Substitutions in a minibinder against a Rap1a immunity protein domain-containing protein

Target sequence: MRVTGKSIALVAALSAAPAMAAEQVATTADLLALCSVTVEDPAYPAAMGFCLGYIDAALDYHAAISAGPNNHPVTCPDDSITREEVVQVFVQASKTSAGLPGNEAPVEGVMRAVYEKWPCSGQ

Starting binder sequence: MEDFEKDLKELILILFKIIYYKYYLELYAQHLIKKKGMNEEEAKKEVKKEMDKIFEEMKKEFPEEFNKLIEEIKEKIEERLEKELKKELKKS

Structure prediction before any mutation:
């Protein structure tokens, strides 16, 4: 490996985008770190792309499994809510006094945040 | 039964990666225009190069019977990215 300190960071960011795997993002804390990267960071397209993709997939899967007659949704967001808004809800939930348990699977942290923000009626 | 379950898992992984790559490439295109100051033709060339690399690696990762699906989705993402590039250039 022949990279300088700055080159190492840039190469890692570019390599991380196509090589990101589930094992590299094992916990809520791992996902939160990706979702918290700012637009000024050269890693932003890769990190935020993964963050948005993960949350989008998690919510699509939740919607699919909640459609069954014997299933109940965990969260009831308005149809107008964007995935970018969900990312912000997830990031902000980590900053509350209750926080998010960082060692849980990433989907657990996402679902805790959206459950708190958009509870279903009668919960 | 096991073959169906394995194929379903492969399909789910393909779809997840496609969702991720869609967001990554959109943000990469925005980066090229906003931070690198590329014009439409320069940005299209760089985005195409990155997209070709990603999707070739994806086809190597999954069984060959998924190659047609992967190519069809790549084409849809390419159309979407062209629209995104034009939109971003009008903002700059």
């Amino acid at each position: 490996m022949r990279v300088t300190g700055k080159s190492i960071a840039l190469v890692a960011a570019l390599s991380a985008a196509p090589a990101m795997a589930a094992e590299q993002v094992a916990t809520t804390a791992d996902l939160l770190a990706l979702c918290s990267v700012t637009v000024e960071d050269p890693a932003y397209p890769a990190a935020m792309g993964f963050c948005l993709g993960y949350i989008d997939a998690a919510l699509d899967y939740h919607a699919a499994i909640s459609a069954g007659p014997n299933n109940h949704p965990v969260t009831c967001p308005d149809d107008s809510i964007t995935r970018e808004e969900v990312v912000q809800v997830f990031v902000q939930a980590s900053k509350t006094s209750a926080g998010l348990p960082g060692n849980e699977a990433p989907v657990e942290g996402v679902m805790r945040a959206v459950y708190e923000k958009w509870p279903c009626s009668g919960q | 039964m096991e073959d169906f379950e394995k194929d379903l898992k492969e399909l789910i992984l393909i779809l997840f990666k496609i969702i991720y790559y869609k967001y990554y490439l959109e943000l990469y295109a925005q980066h090229l225009i906003k931070k690198k100051g590329m014009n439409e033709e320069e940005a299209k060339k760089e985005v195409k190069k990155e997209m070709d690399k990603i999707f070739e690696e994806m086809k190597k990762e999954f069984p060959e019977e998924f190659n047609k699906l992967i190519e069809e989705i790549k084409e849809k993402i390419e159309e979407r990215l062209e629209k995104e590039l034009k939109k971003e250039l009008k903002k700059s």

The target was a Rap1a immunity protein domain-containing protein from a Gammaproteobacteria bacterium, possibly just one domain of it, and the binder was a helical miniprotein of 92 residues. Nothing here was measured: the structures were computed, and every effect on binding was a prediction drawn from how a model rated the interface.

The site centred on a helical stretch of the target from Y44 to Y61, with the loop from V39 to P42 at one end and the segment around P18 alongside. The binder lay against it with its first helix. Binder F16, Y20 and Y24 met a largely nonpolar surface that included target P45, A46, G49, F50 and Y54, while binder Y23 lay over target G49, L52 and G53 and hydrogen-bonded to D56. Each step made one substitution in the running best, initially the starting design, and was judged against it.

Step 1 changed L to F at position 27 of the binder, where the leucine packed against target Y44, P45 and M48. The result was a large predicted loss, and the model could no longer place the binder with confidence. Phenylalanine is hydrophobic too, but its broad, rigid ring may not have fitted the space between those residues.

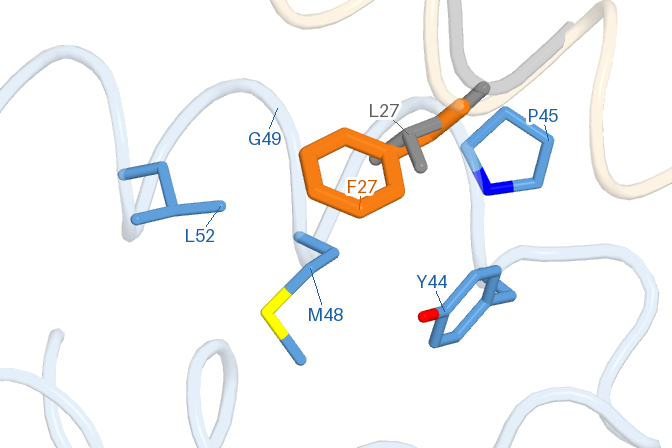
L to F at position 27 beside target Y44, P45 and M48, with the old side chain in gray, the new one in orange and the target's residues in blue. Dashes in these pictures mark polar contacts in a single prediction; the description keeps to bonds found in a majority of the models.

Step 2 tried L to N at position 27, against the same target patch of Y44, P45 and M48. Predicted binding fell steeply, with no reliable pose. Asparagine branches much as leucine does, so the likely trouble was a polar amide on a surface that offered mostly carbon and sulfur.

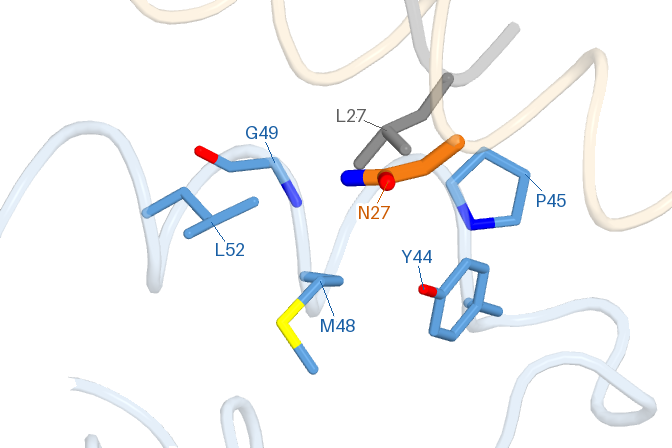
L to N at position 27, shown with target Y44, P45, M48, G49 and L52.

In step 3 the leucine on target Y44, P45 and M48 gave way to a smaller residue, L to V at position 27. This brought a large predicted loss and left the binder's placement uncertain. Valine is a carbon shorter and less comfortable in a helix, and it probably could not reach far enough to fill the patch. The starting design remained the running best.

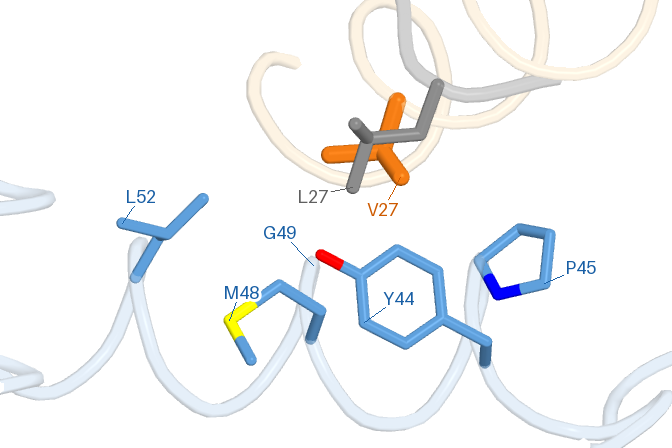
L to V at position 27, near target Y44, P45 and M48.

Step 4 moved one helical turn along, with H to R at position 31. The histidine had packed on target P45. The substitution gave a predicted gain and became the running best. Arginine kept the P45 contact, added packing on P42 and hydrogen-bonded to the backbone of V39, although binder F16 lost touch with target A57. The longer side chain seemed to suit this end of the site, laying its carbon stem along the prolines and bringing a hydrogen-bond donor to the loop.

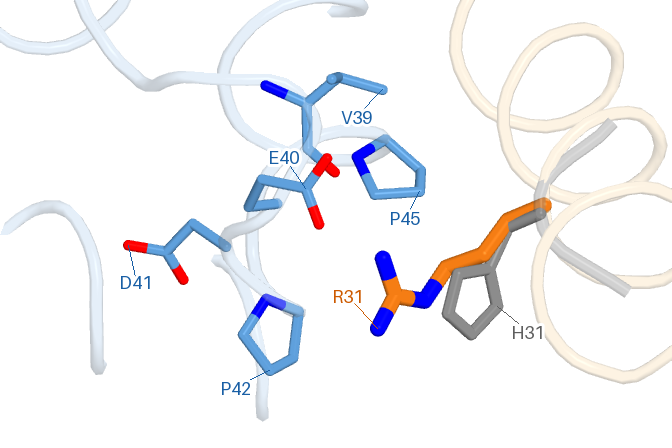
H to R at position 31, with target V39, E40, D41, P42 and P45.

Step 5 repeated L to V at position 27, now with R31 in place, again removing the leucine that lay on target Y44, P45 and M48. The predicted loss was once more large, and no trustworthy pose emerged. Whatever the arginine added nearby, it apparently could not make up for the shorter side chain.

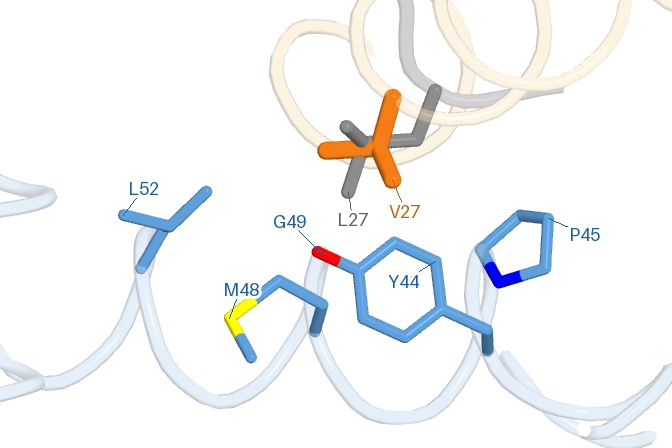
L to V at position 27, alongside target Y44, P45, M48, G49 and L52.

Step 6 put a charge where leucine met target Y44, P45 and M48, with L to D at position 27. The design suffered a heavy predicted loss and could not be docked convincingly. Burying a carboxylate means stripping away its water, and this patch probably offered nothing in return.

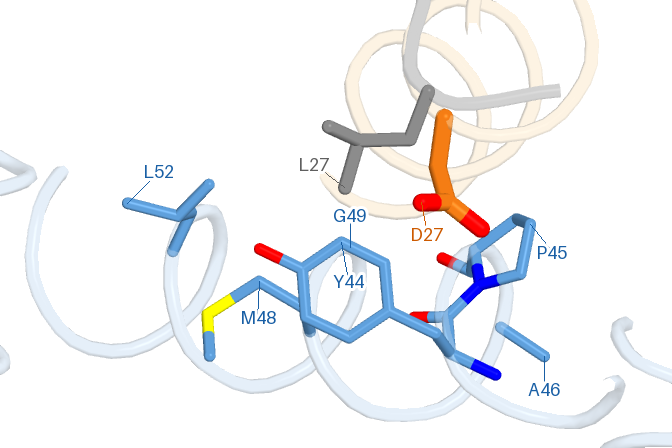
L to D at position 27, with the variant laid onto the earlier design's pose near target Y44, P45 and M48.

Step 7 offered a longer acid to target Y44, P45 and M48 in place of the leucine, L to E at position 27. A large predicted loss followed, again without a dependable pose. Glutamate's extra methylene and better helix propensity did not help. Taken together, the substitutions here suggested that the patch needed both leucine's nonpolar character and something close to its shape.

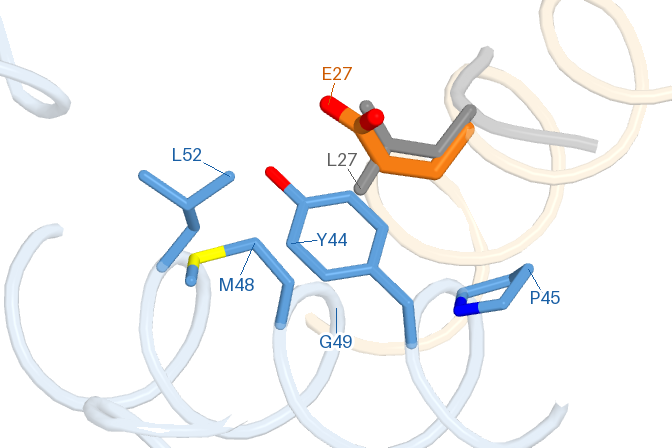
L to E at position 27, facing target Y44, P45 and M48.

Step 8 made the substitution R to L at position 31, where the arginine packed on target P42 and P45 and hydrogen-bonded to the V39 backbone. Predicted binding dropped sharply, so R31 stayed. The leucine only grazed P45, and the binder shifted on the target. Nonpolar character alone seemed insufficient beside these prolines, since leucine has neither arginine's reach nor the polar groups that both arginine and histidine carry.

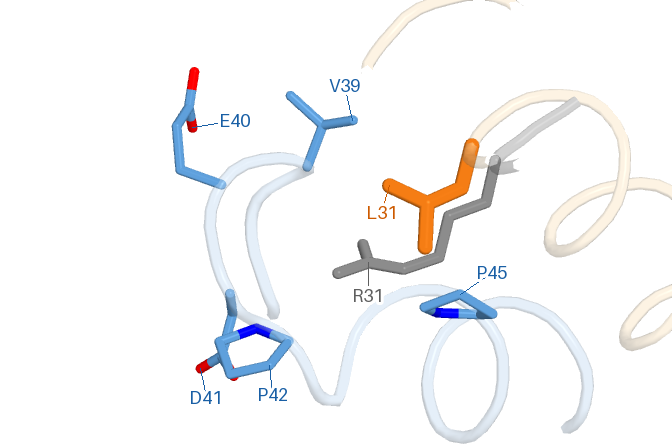
R to L at position 31, with the target loop from V39 to P42 and target P45.

Step 9 changed F to N at position 16, whose ring packed on target F50 in the running best. This was a large predicted loss, with the binder's position left unresolved. A small polar amide presumably could not replace the broad contact between aromatic side chains, though this substitution alone could not show whether size or polarity mattered more.

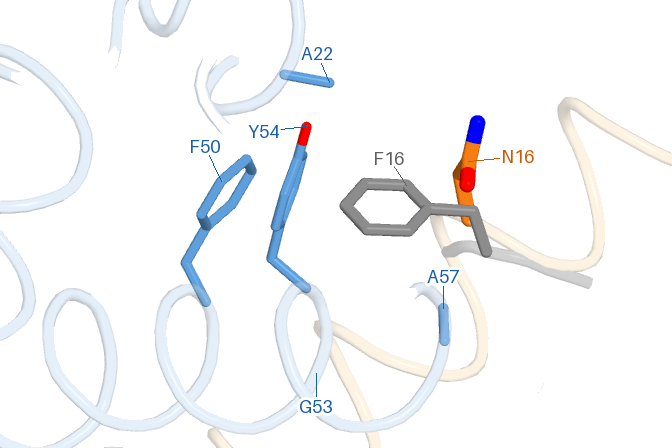
F to N at position 16, with the variant laid onto the earlier design's pose beside target A22, F50, G53, Y54 and A57.

Step 10 exchanged one basic residue for another, K to R at position 35, where the lysine formed a salt bridge with target E40. Predicted binding was essentially unchanged, and the lysine was kept. Arginine packed against E40 without forming the bridge. That particular pairing therefore seemed dispensable, at least while a positive side chain stayed near the acidic loop.

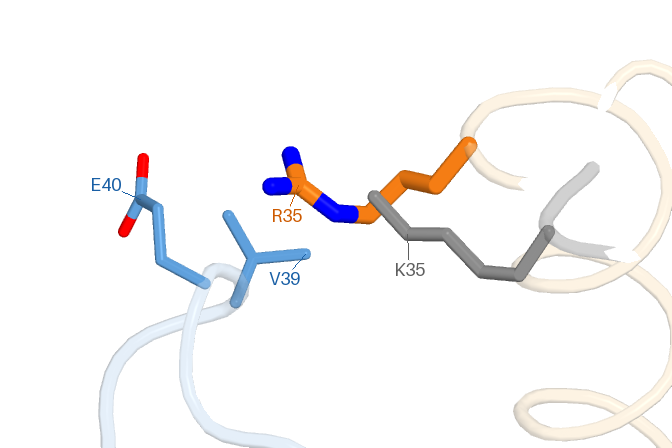
K to R at position 35, next to target V39 and E40.

Step 11 was Y to K at position 24. The tyrosine had rested on target P45 and A46. The model returned a large predicted loss. Lysine still touched A46 but no longer packed on P45. A flat aromatic ring sits well against proline, and a thin, flexible, charged chain was probably a poor cover for this nonpolar spot.

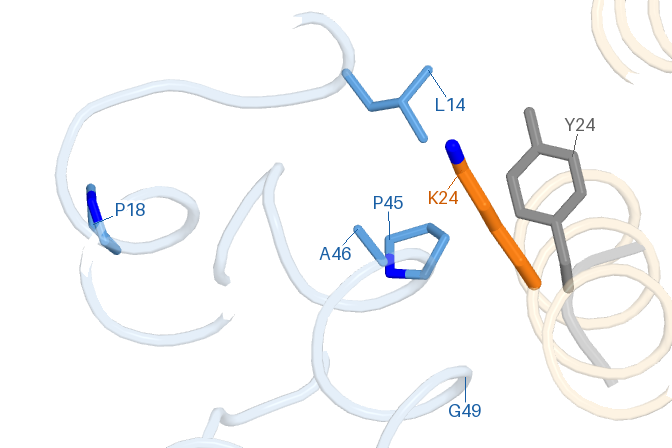
Y to K at position 24, among target L14, P18, P45, A46 and G49.

Step 12 changed L to H at position 15, where the leucine made no consistent contact with the target. A predicted gain resulted, and this design, carrying H15 and R31, became the running best. Histidine packed against target Y61 and hydrogen-bonded to it, while neighbouring binder F16 picked up a contact with target G53. A ring that can both pack and hydrogen-bond is a natural partner for tyrosine, and it likely extended the interface at this edge.

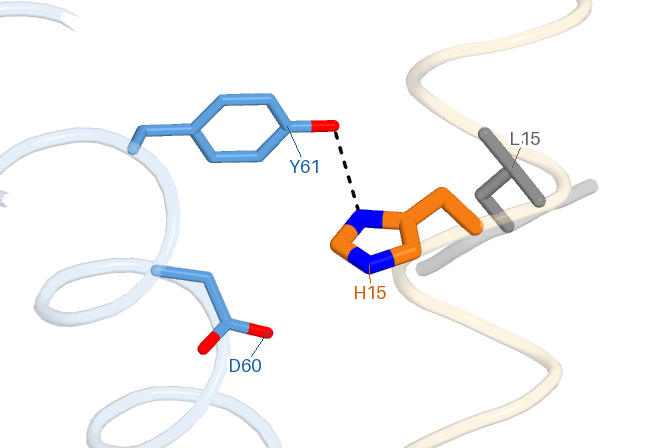
L to H at position 15, close to target D60 and Y61.

Step 13 introduced I to K at position 19 of the binder. The isoleucine had packed on target G53, D56 and A57. The outcome was a predicted gain, and K19 joined H15 and R31 in the running best. Lysine preserved that packing and added salt bridges to target D56 and D60, and binder H15 now also touched target A57. The aspartates lie a turn apart on the target helix, so lysine's stem could plausibly do the isoleucine's job while its amino group met charges that isoleucine had left unanswered.

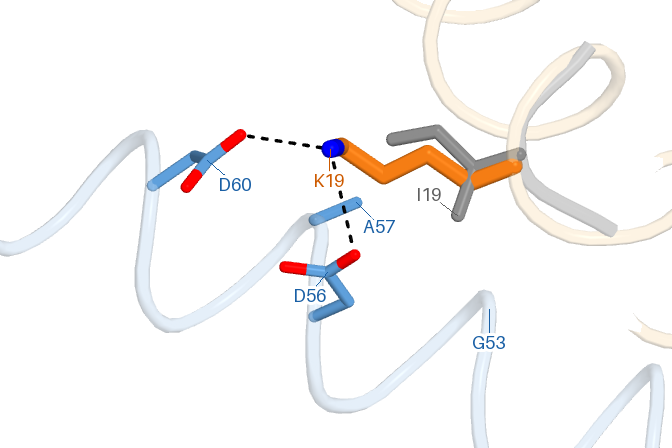
I to K at position 19, with target G53, D56, A57 and D60.

Step 14 made the substitution S to Q at position 92, the binder's C-terminal residue, which had no lasting contact with the target. There was no appreciable predicted change, and it was not carried forward. Glutamine stayed clear of the target as well. Binder F16 regained its contact with target A57, but nothing obvious linked that to so distant a substitution.

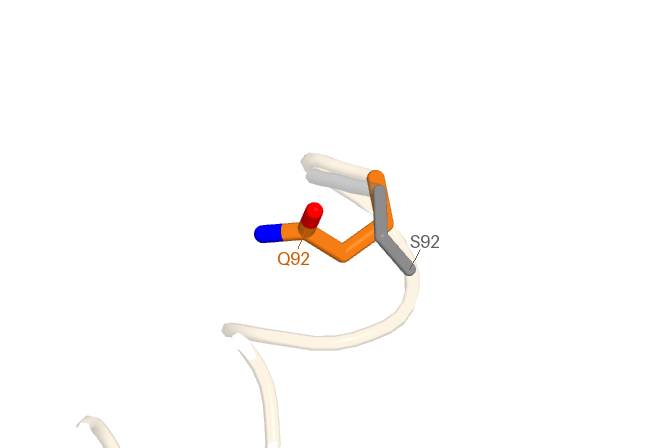
S to Q at position 92, with no target residue close enough to be drawn.

Step 15 changed E to Y at position 78, in the binder's third helix, where the glutamate did not engage the target. The prediction stayed about level, and so the running best stood. The tyrosine found no partner on the target either, which probably explained why such a different side chain mattered so little.

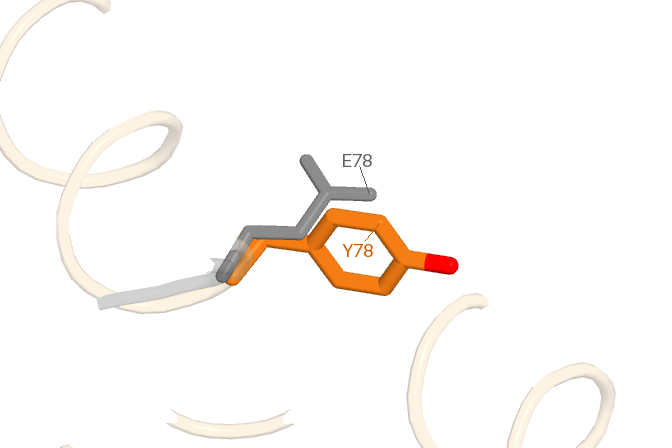
E to Y at position 78, without any target residue near enough to show.

Step 16 reversed a charge, K to E at position 35, replacing the lysine that paired with target E40. It produced a predicted loss and was set aside. The salt bridge disappeared and the glutamate only brushed target V39. Binder R31 gained hydrogen bonds to the backbone of target D41 and P42, but these did not compensate. Since arginine had also given up the bridge without a predicted cost, the likelier cause was a negative charge placed beside an acidic loop.

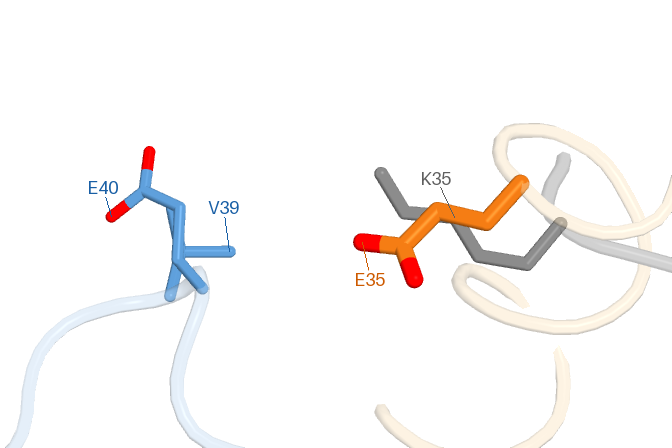
K to E at position 35, beside target V39 and E40.

The best design overall was the one from step 13, combining H to R at position 31, L to H at position 15 and I to K at position 19. It showed a large predicted gain over the start, and its interface was modelled with confidence. In that model R31 still packed on target P42 and P45, but its hydrogen bond to V39 was absent, so that bond should not be regarded as a fixture.

Final binder sequence: MEDFEKDLKELILIHFKIKYYKYYLELYAQRLIKKKGMNEEEAKKEVKKEMDKIFEEMKKEFPEEFNKLIEEIKEKIEERLEKELKKELKKS

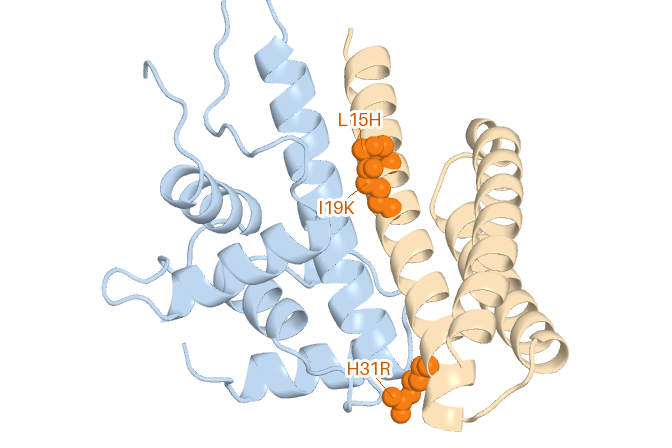
The whole final complex, with the target in pale blue, the binder in pale orange and the side chains that differ from the start as orange spheres.

For this target, the predictions favored a single binder helix with a nonpolar centre and polar or basic residues toward its ends. The centre called for leucine at position 27 against target Y44, P45 and M48, and for aromatic rings at position 24 over target P45 and A46 and at position 16 against target F50. Binder Y20 and Y23 also sat in the interface, but were never varied. At one end the predictions favored histidine at position 15 for target Y61 and lysine at position 19 for target D56 and D60. At the other they favored arginine at position 31 along target P42 and P45, and either lysine or arginine at position 35 near target E40. They argued against bulkier, shorter, polar or acidic replacements for L27, against trading the rings at 16 and 24 for polar chains, against leucine at 31 and against an acid at 35. The substitutions at positions 78 and 92, away from the target, offered no predicted benefit.